Substitutions in a nanobody modelled against D-ribose pyranase

A glutamate on an exposed strand, with a second glutamate and a lysine nearby, marked the site on D-ribose pyranase from Eubacteriales that this nanobody faced. Beside it lay a hydrophobic patch and the side of a helix. All structures and effects on binding were obtained by computation, and none was measured experimentally.

Target sequence: MLKGGILNGQLLRVLGETGHKDLLLVSDAGMPLPKDVERVDLSLVPGIPAYTDVLQAVVDDIMVEKAFLAEEVKTISPKMHAKILEILKPTGCEIEYVPHVELKQIMQTTRACIRSGEFTGYANVILQAGVSYGGDAER

Starting nanobody: QVQLVESGGALVQPGGSLRLSCAASGFAVSEYDARWYRQAPGKEREWVAGMLSNIPLLSYEDSVKGRFTISRDDARNTVYLQMNSLKPEDTAVYYCNVTRRGEYWGQGTQVTVSS

This is the structural model for those sequences.
Amino acid sequence: MLKGGILNGQLLRVLGETGHKDLLLVSDAGMPLPKDVERVDLSLVPGIPAYTDVLQAVVDDIMVEKAFLAEEVKTISPKMHAKILEILKPTGCEIEYVPHVELKQIMQTTRACIRSGEFTGYANVILQAGVSYGGDAER
Amino acid sequence: QVQLVESGGALVQPGGSLRLSCAASGFAVSEYDARWYRQAPGKEREWVAGMLSNIPLLSYEDSVKGRFTISRDDARNTVYLQMNSLKPEDTAVYYCNVTRRGEYWGQGTQVTVSS
């Protein structure tokens, strides 16, 4: 049995296959997805799992260098926005806000979408995976 | 001393073409995400097109897709919006925007499409 952290086998495989610069979407329950983006559907019932629980579990397991958020989240869901920022802050990632319509186009290039049970509007983050060894080529 | 300056806005007839320019100074535009917005009289500013710096993705608002093209010339440090098949509904002030390590806006250029 795993010692803790992520237990979902599909999610573990997706994260293990994620390379530098790959994009992953962590989505609310209602985000429409293209058919050719791999869907890791964690939703059970409304609100479960919570967006913040899913996002926290993912960022604990991968290096994140950049996150895209919808500009609209700042004003429409300010409490969820603040919780997302608290989860992202320890990663040191760059945070960029884009119009939600642009976010939906970026998500078509994600390798996977991890769907939560979250019903709060605009709770969506696209994560760009980083590396732990920086830009230097020699080790 | 950072600046974005739009140019190329004009009066054109329906079906015409126009190229807008957004010249950047004080920073390398290639290191930023670039966007065009527009604001028609009495309406809110709306996103038109985007070009990301670290992902090879160009994106467009649905009503301009296939007609407008965003591009960049790194040697001239300039972002472009090529607008083809212009319609009266495209009449607006067009704004250049860059984000990533800061946010900068140009002052806008007027595009008018009318007979």
């Amino acid at each position: 049995m795993l010692k803790g952290g992520i237990l979902n086998g599909q999610l573990l495989r997706v994260l293990g296959e994620t390379g530098h610069k790959d994009l992953l979407l962590v989505s609310d329950a209602g985000m429409p997805l293209p058919k050719d983006v791999e869907r890791v559907d964690l939703s059970l019932v409304p609100g479960i799992p919570a967006y913040t629980d899913v996002l926290q579990a993912v960022v604990d397991d991968i290096m994140v260098e950049k996150a895209f958020l919808a500009e609209e989240v700042k004003t429409i869901s300010p409490k969820m926005h603040a919780k997302i920022l608290e989860i992202l802050k320890p990663t040191g990632c760059e945070i960029e806000y884009v119009p939600h319509v642009e976010l939906k186009q970026i998500m078509q290039t994600t390798r996977a979408c991890i769907r939560s049970g979250e019903f709060t509007g605009y709770a969506n983050v696209i994560l760009q995976a980083g590396v732990s060894y920086g830009g230097d080529a020699e080790r | 001393q950072v600046q974005l300056v739009e140019s190329g806005g004009a009066l054109v007839q329906p079906g015409g073409s126009l190229r807008l320019s957004c010249a950047a100074s004080g920073f390398a535009v290639s290191e930023y995400d670039a966007r065009w917005y527009r604001q028609a009289p009495g309406k809110e500013r709306e996103w038109v097109a985007g070009m990301l710096s670290n992902i090879p993705l160009l994106s467009y608002e649905d009503s301009v897709k296939g007609r407008f093209t965003i591009s960049r010339d790194d040697a001239r440090n300039t972002v472009y919006l090529q607008m083809n098949s212009l319609k009266p509904e495209d009449t607006a002030v067009y704004y250049c925007n860059v984000t990533r390590r800061g946010e900068y806006w140009g002052q806008g250029t007027q595009v008018t499409v009318s007979s």

Residues are numbered sequentially along each chain, without an antibody numbering scheme. In the starting model, binder R35 formed salt bridges with target E96 on the strand and E102 on the helix. Binder L52, I55 and L57 covered the patch of target L23, F68 and I106, while framework W47 rested against target P99, V101 and E102. Each candidate was made from, and compared with, the best design up to that point, called the working design.

R35→Y, in CDR1, made predicted binding much weaker. The candidate could not be placed reliably on the target. Tyrosine lacks the charge with which arginine had bridged target E96 and E102, and that loss was the likely cause. The starting nanobody remained the working design.

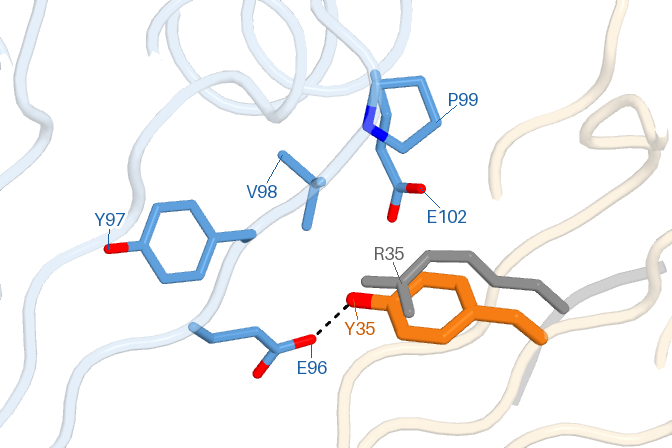
R35→Y near target E96 and E102, with the old side chain in gray, the new one in orange and target residues in blue. In every panel, a dashed line is a polar contact in that particular model; the text counts only contacts that most of the models share.

For R35→F/S59→A/R100→Y, the computed effect on binding was strongly unfavorable, and no dependable pose emerged. The substitutions removed the charge facing target E96 and E102, shortened the CDR2 residue lying against target Q105, and removed the CDR3 salt bridge to target E94. The loss of R35 might have sufficed, given the previous result, but the effects were not separated. None was kept.

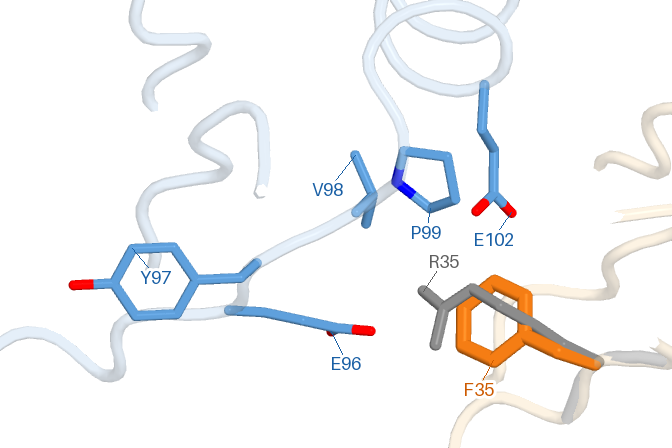
R35→F near target E96 and E102, with the candidate laid onto the earlier design's pose.

Introduced into the binder, A34→S/N54→D/R100→K gave a greatly improved predicted affinity. In CDR2, N54 had hydrogen-bonded to target K66, whereas D54 formed a salt bridge with target K21, despite lying near the acidic E65. In CDR3, R100 had paired with target E94 but also sat close to the like charge of K66; K100 only grazed E94. Position 34 in CDR1 made no steady contact as either residue. Elsewhere, binder W47 gained a hydrogen bond to target E102, T99 met target E96, and the backbone of R101 bonded to target E94. The new ion pair and reduced repulsion plausibly both contributed, although no substitution was isolated. This candidate became the working design.

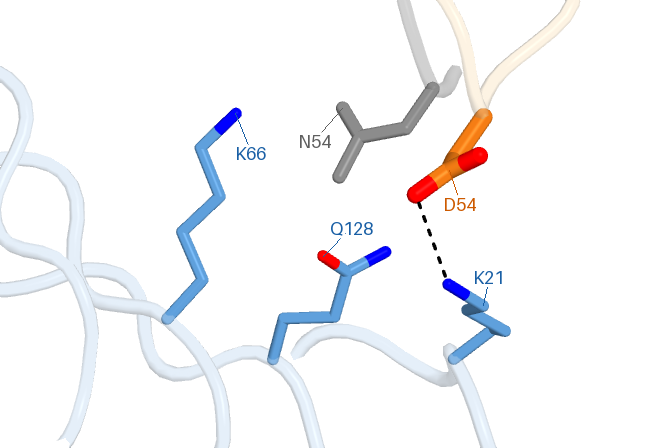
N54→D with target K21, K66 and Q128.

With D54→F/L57→E, both in CDR2, the binder was expected to bind far worse. F54 gave up the salt bridge to target K21 and lay against F68 and I106 instead. L57 had touched target I106 and T109, but E57 made only a backbone hydrogen bond to Q105. Binder L52 left target F68, and a salt bridge that the working design had between binder D33 and target K66 disappeared. The interface appeared to have shifted, with the new aromatic contacts failing to repay the lost ion pairs. The pair was discarded.

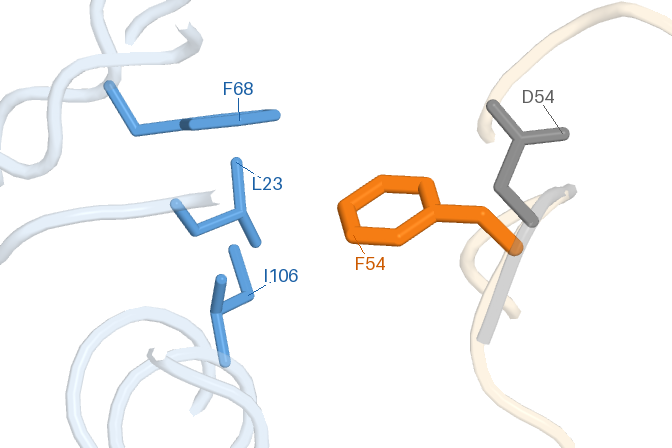
D54→F with target L23, F68 and I106, the old binder laid onto the new pose.

Binding was evaluated for D33→S/G50→N/L57→I, which hurt it severely in the prediction and left the pose uncertain. In CDR1, serine removed the charge that paired with target K66. In CDR2, asparagine added a side chain where glycine had just skirted target E102, and isoleucine reshaped the residue against target I106 and T109. Lost charge and crowding were both possible explanations, and the working design stood.

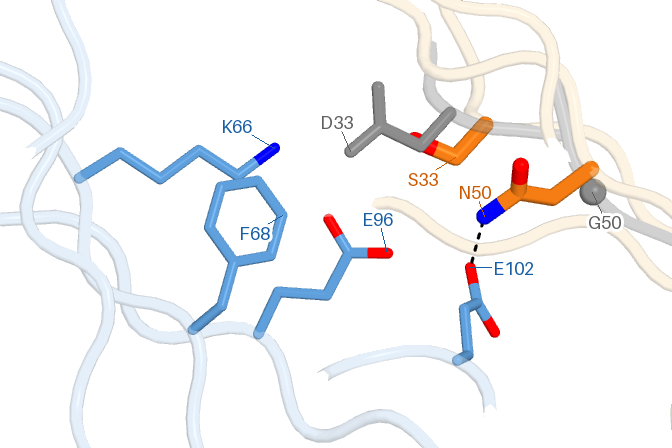
D33→S and G50→N near target K66, F68, E96 and E102.

T99→V, in CDR3, made predicted binding stronger. Both residues lay against target E96, so the contacts did not explain the gain. Valine has nearly the shape of threonine, with a methyl in place of the hydroxyl, and may have better suited the aliphatic stem of the glutamate. V99 was carried forward.

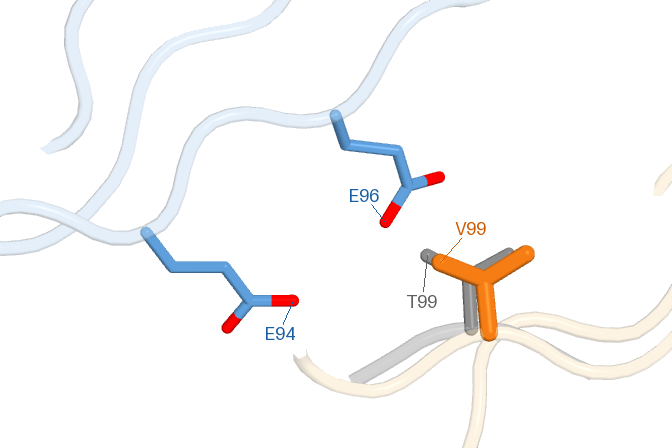
T99→V beside target E94 and E96.

The modelled effect of D54→Y/R101→K on binding was unfavorable. Y54 only brushed target K21, with which aspartate had formed a salt bridge. In CDR3, K101 preserved the backbone hydrogen bond and packing with target E94, but lost the hydrogen bond that arginine donated to the backbone of G92 in a target loop. Either polar loss could have accounted for the decline, and neither substitution was retained.

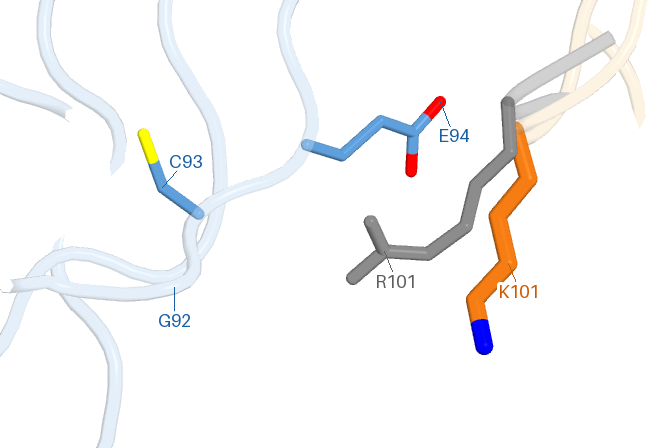
R101→K beside target G92, C93 and E94.

Introduced together into CDR2, D54→N/L57→M/S59→P gave a badly compromised predicted affinity. No trustworthy placement was found. Asparagine removed the charge facing target K21, methionine put a more flexible chain at target I106 and T109, and proline replaced the serine against target Q105. Because proline lacks a backbone NH and restricts the chain, it may also have disturbed the neighbouring backbone bond from binder Y60 to Q105. The working design was unchanged.

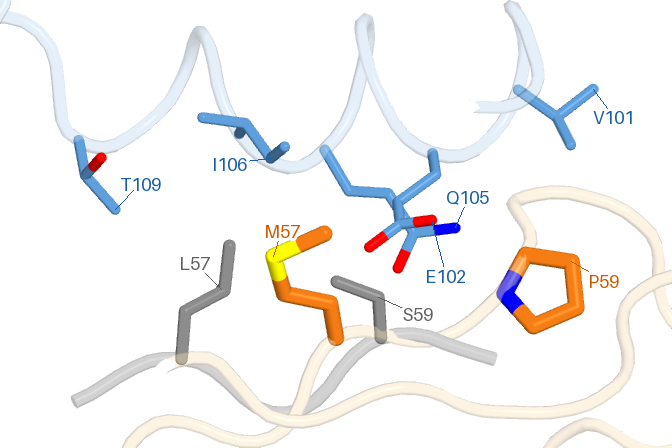
L57→M and S59→P near target E102, Q105, I106 and T109, with the candidate laid onto the earlier design's pose.

If R35→N/L52→P/R101→E were made, the binder was predicted to bind much worse. The model settled on no clear pose. The original residues had respectively bridged target E96 and E102, covered F68 and I106, and bonded to G92 and E94. Removing two positive charges and adding a negative one probably suited this acidic surface poorly, and proline may have distorted CDR2. All three were dropped.

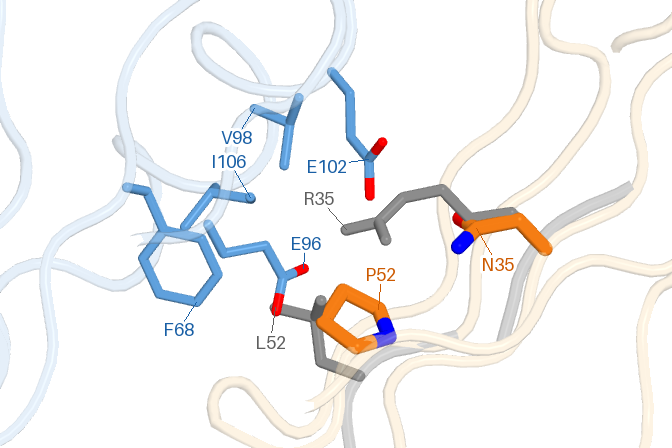
L52→P and R35→N near target F68, E96, E102 and I106, with the candidate laid onto the earlier design's pose.

Binding was computed for D33→L, which hurt it greatly and yielded no reliable complex. D33 had paired with target K66 while lying against the like-charged E96. Leucine would have removed that repulsion, but also the salt bridge, leaving a nonpolar group among charges. As a lone substitution, it indicated that aspartate suited this position far better, and D33 stayed.

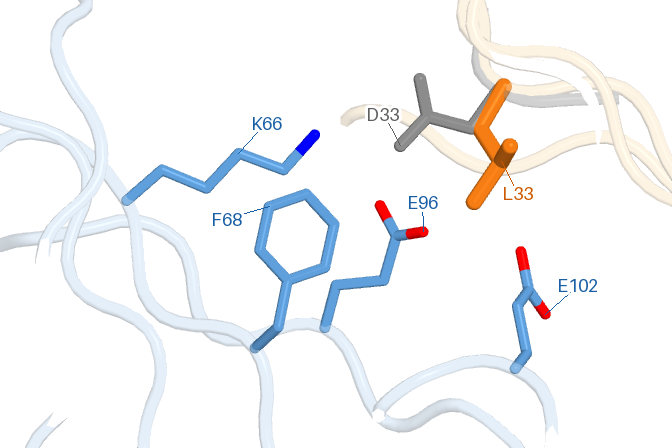
D33→L near target K66, F68, E96 and E102, with the candidate laid onto the earlier design's pose.

S53→R/S59→T, both in CDR2, made the expected binding stronger. S53 had made no steady contact, whereas R53 formed salt bridges with target E94 and E96, although it also approached K66. T59 kept the contact of serine with target Q105 and added packing and a hydrogen bond to E102. Binder D54 gained a hydrogen bond to target Q128, and P56 reached target T109. In exchange, binder W47 lost its bond to E102, L52 left F68, L57 left I106, and D33 came near the like charge of E94. Fuller engagement of the glutamates seemed to outweigh these costs, though the credit could not be divided. Both substitutions entered the working design.

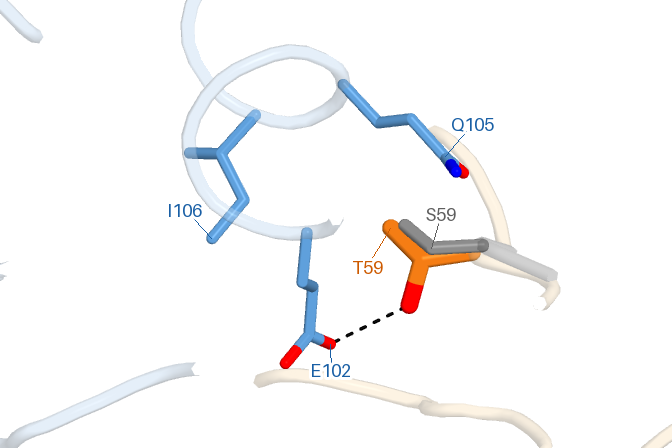
S59→T beside target E102, Q105 and I106.

For D33→Q/K100→E, the predicted effect on binding was strongly unfavorable. Q33 still touched target E96 and hydrogen-bonded to E102, but lacked the salt bridge to K66. Where K100 had hardly met the target, E100 placed a negative charge near E96. Binder R53 also lost its salt bridge to E96. Poorer charge matching was the likely explanation, and the candidate was set aside.

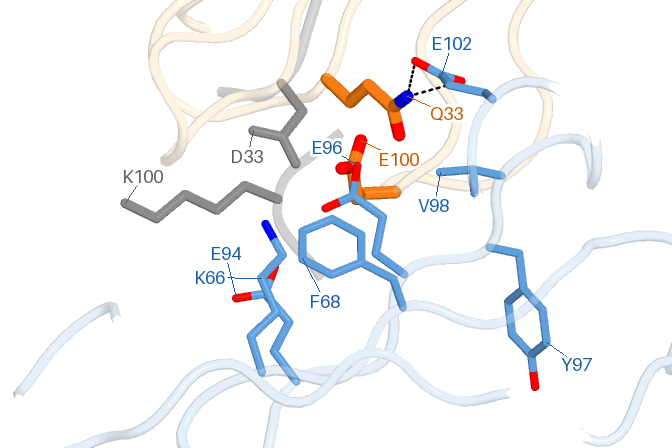
D33→Q and K100→E near target K66, E94, E96 and E102.

In the binder, D33→Y/P56→L gave a sharply reduced modelled affinity, and the pose could not be established. Tyrosine put a bulky neutral ring in place of the partner of target K66. Leucine replaced the CDR2 proline against target T109 and may have loosened the loop. The result agreed with the other replacements of D33, without isolating it, and neither change was adopted.

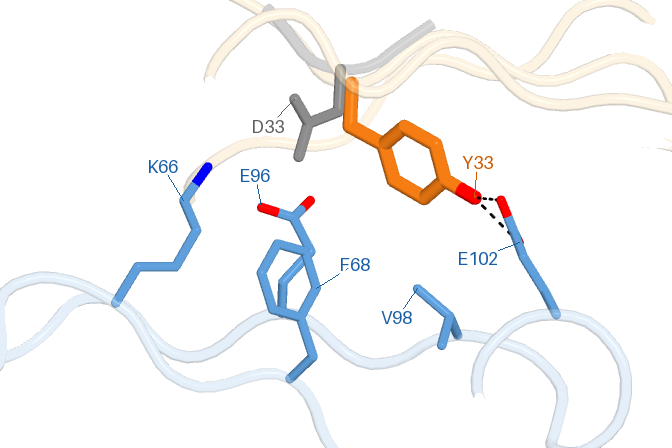
D33→Y near target K66, F68, E96 and E102.

With D33→S/D54→T, the binder was predicted to bind worse. S33 hydrogen-bonded to target E96, and T54 to target K66 and Q128, but the salt bridges of the two aspartates to K66 and K21 were gone. Binder R53 and V99 also lost their contacts with E96, and P56 left T109, while L57 regained I106. Small polar residues thus preserved an interface, but their hydrogen bonds apparently fell short of the ion pairs. Both aspartates were retained.

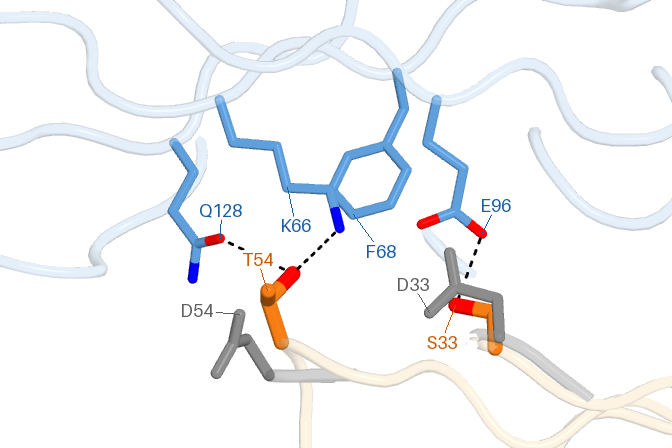
D54→T and D33→S with target K66, F68, E96 and Q128, the old binder laid onto the new pose.

Binding was modelled for D54→Q/V99→K, which hurt it substantially. Q54 lay against target K66, without the links of aspartate to K21 and Q128. K99 bonded to the backbone of target Y97 instead of resting on E96, and binder R53 lost its salt bridge to E96. The added lysine therefore found no acidic partner, although its effect was not separable from that of Q54. The working design was kept.

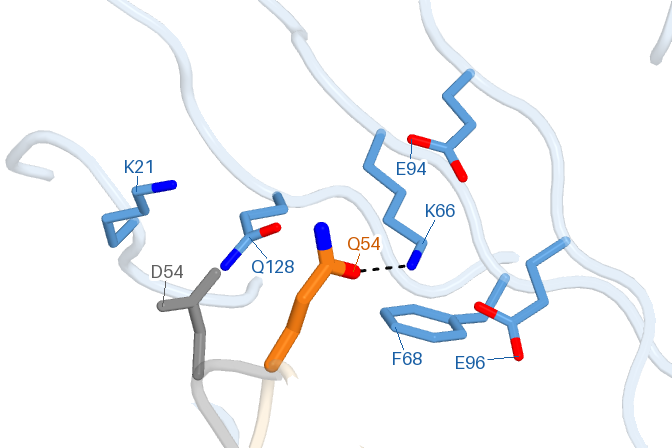
D54→Q near target K21, K66 and Q128.

R35→Y, now in the presence of R53, made predicted binding much weaker. This time a pose was obtained, in which Y35 touched target E96 and E102 and hydrogen-bonded to E96. The salt bridges of R35 were lost, as was that from binder R53 to E96. Binder W47 regained its bond to E102 and L52 returned to F68, without making up the deficit. Arginine at 53 seemed unable to stand in for arginine at 35, and the substitution was rejected.

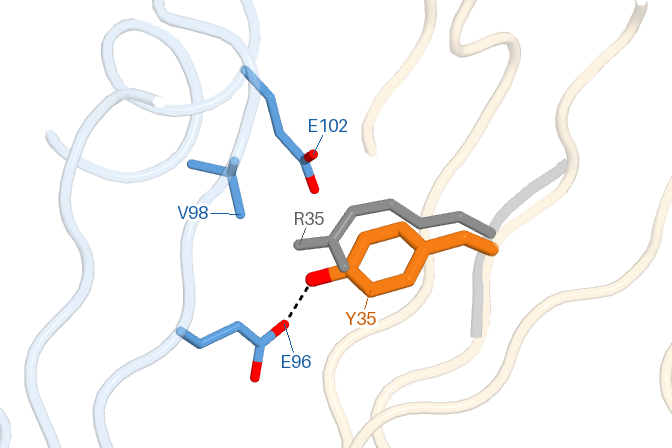
R35→Y beside target E96, V98 and E102.

The best design overall carried A34→S/S53→R/N54→D/S59→T/T99→V/R100→K. It was predicted to bind far better than the starting nanobody, and its interface was modelled with confidence.

Final nanobody: QVQLVESGGALVQPGGSLRLSCAASGFAVSEYDSRWYRQAPGKEREWVAGMLRDIPLLTYEDSVKGRFTISRDDARNTVYLQMNSLKPEDTAVYYCNVVKRGEYWGQGTQVTVSS

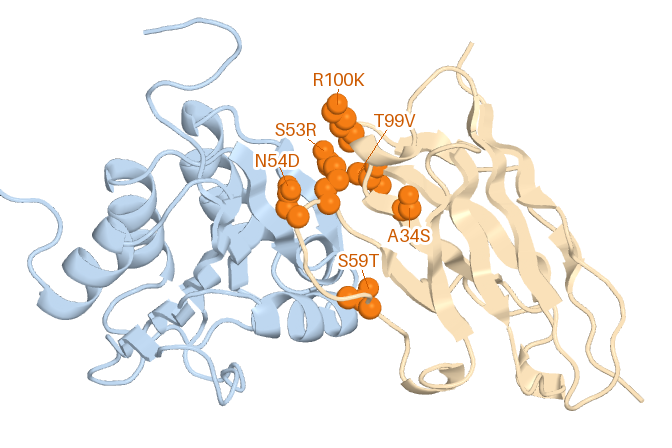
The whole final complex, with the target in pale blue, the binder in pale orange and the side chains that differ from the start as orange spheres.

The predictions favored a binder that matched the target's charges position by position. The clearest preferences, supported by single substitutions, were arginine at 35 between target E96 and E102, aspartate at 33 facing target K66, and valine over threonine at 99 against target E96. Combined substitutions supported aspartate at 54 for target K21 and Q128, arginine at 53 for target E94 and E96, and threonine at 59 for target E102 and Q105. Binder R101 held the target at G92 and E94, while W47, L52, I55, P56 and L57 supplied nonpolar contact with the helix and the adjacent patch, although none of these was tested alone. The predictions disfavored neutral replacements at 33, 35 and 54, particularly bulky ones. With less certainty, they also argued against acidic residues at 57, 100 or 101, lysine at 99, and proline at 52 or 59.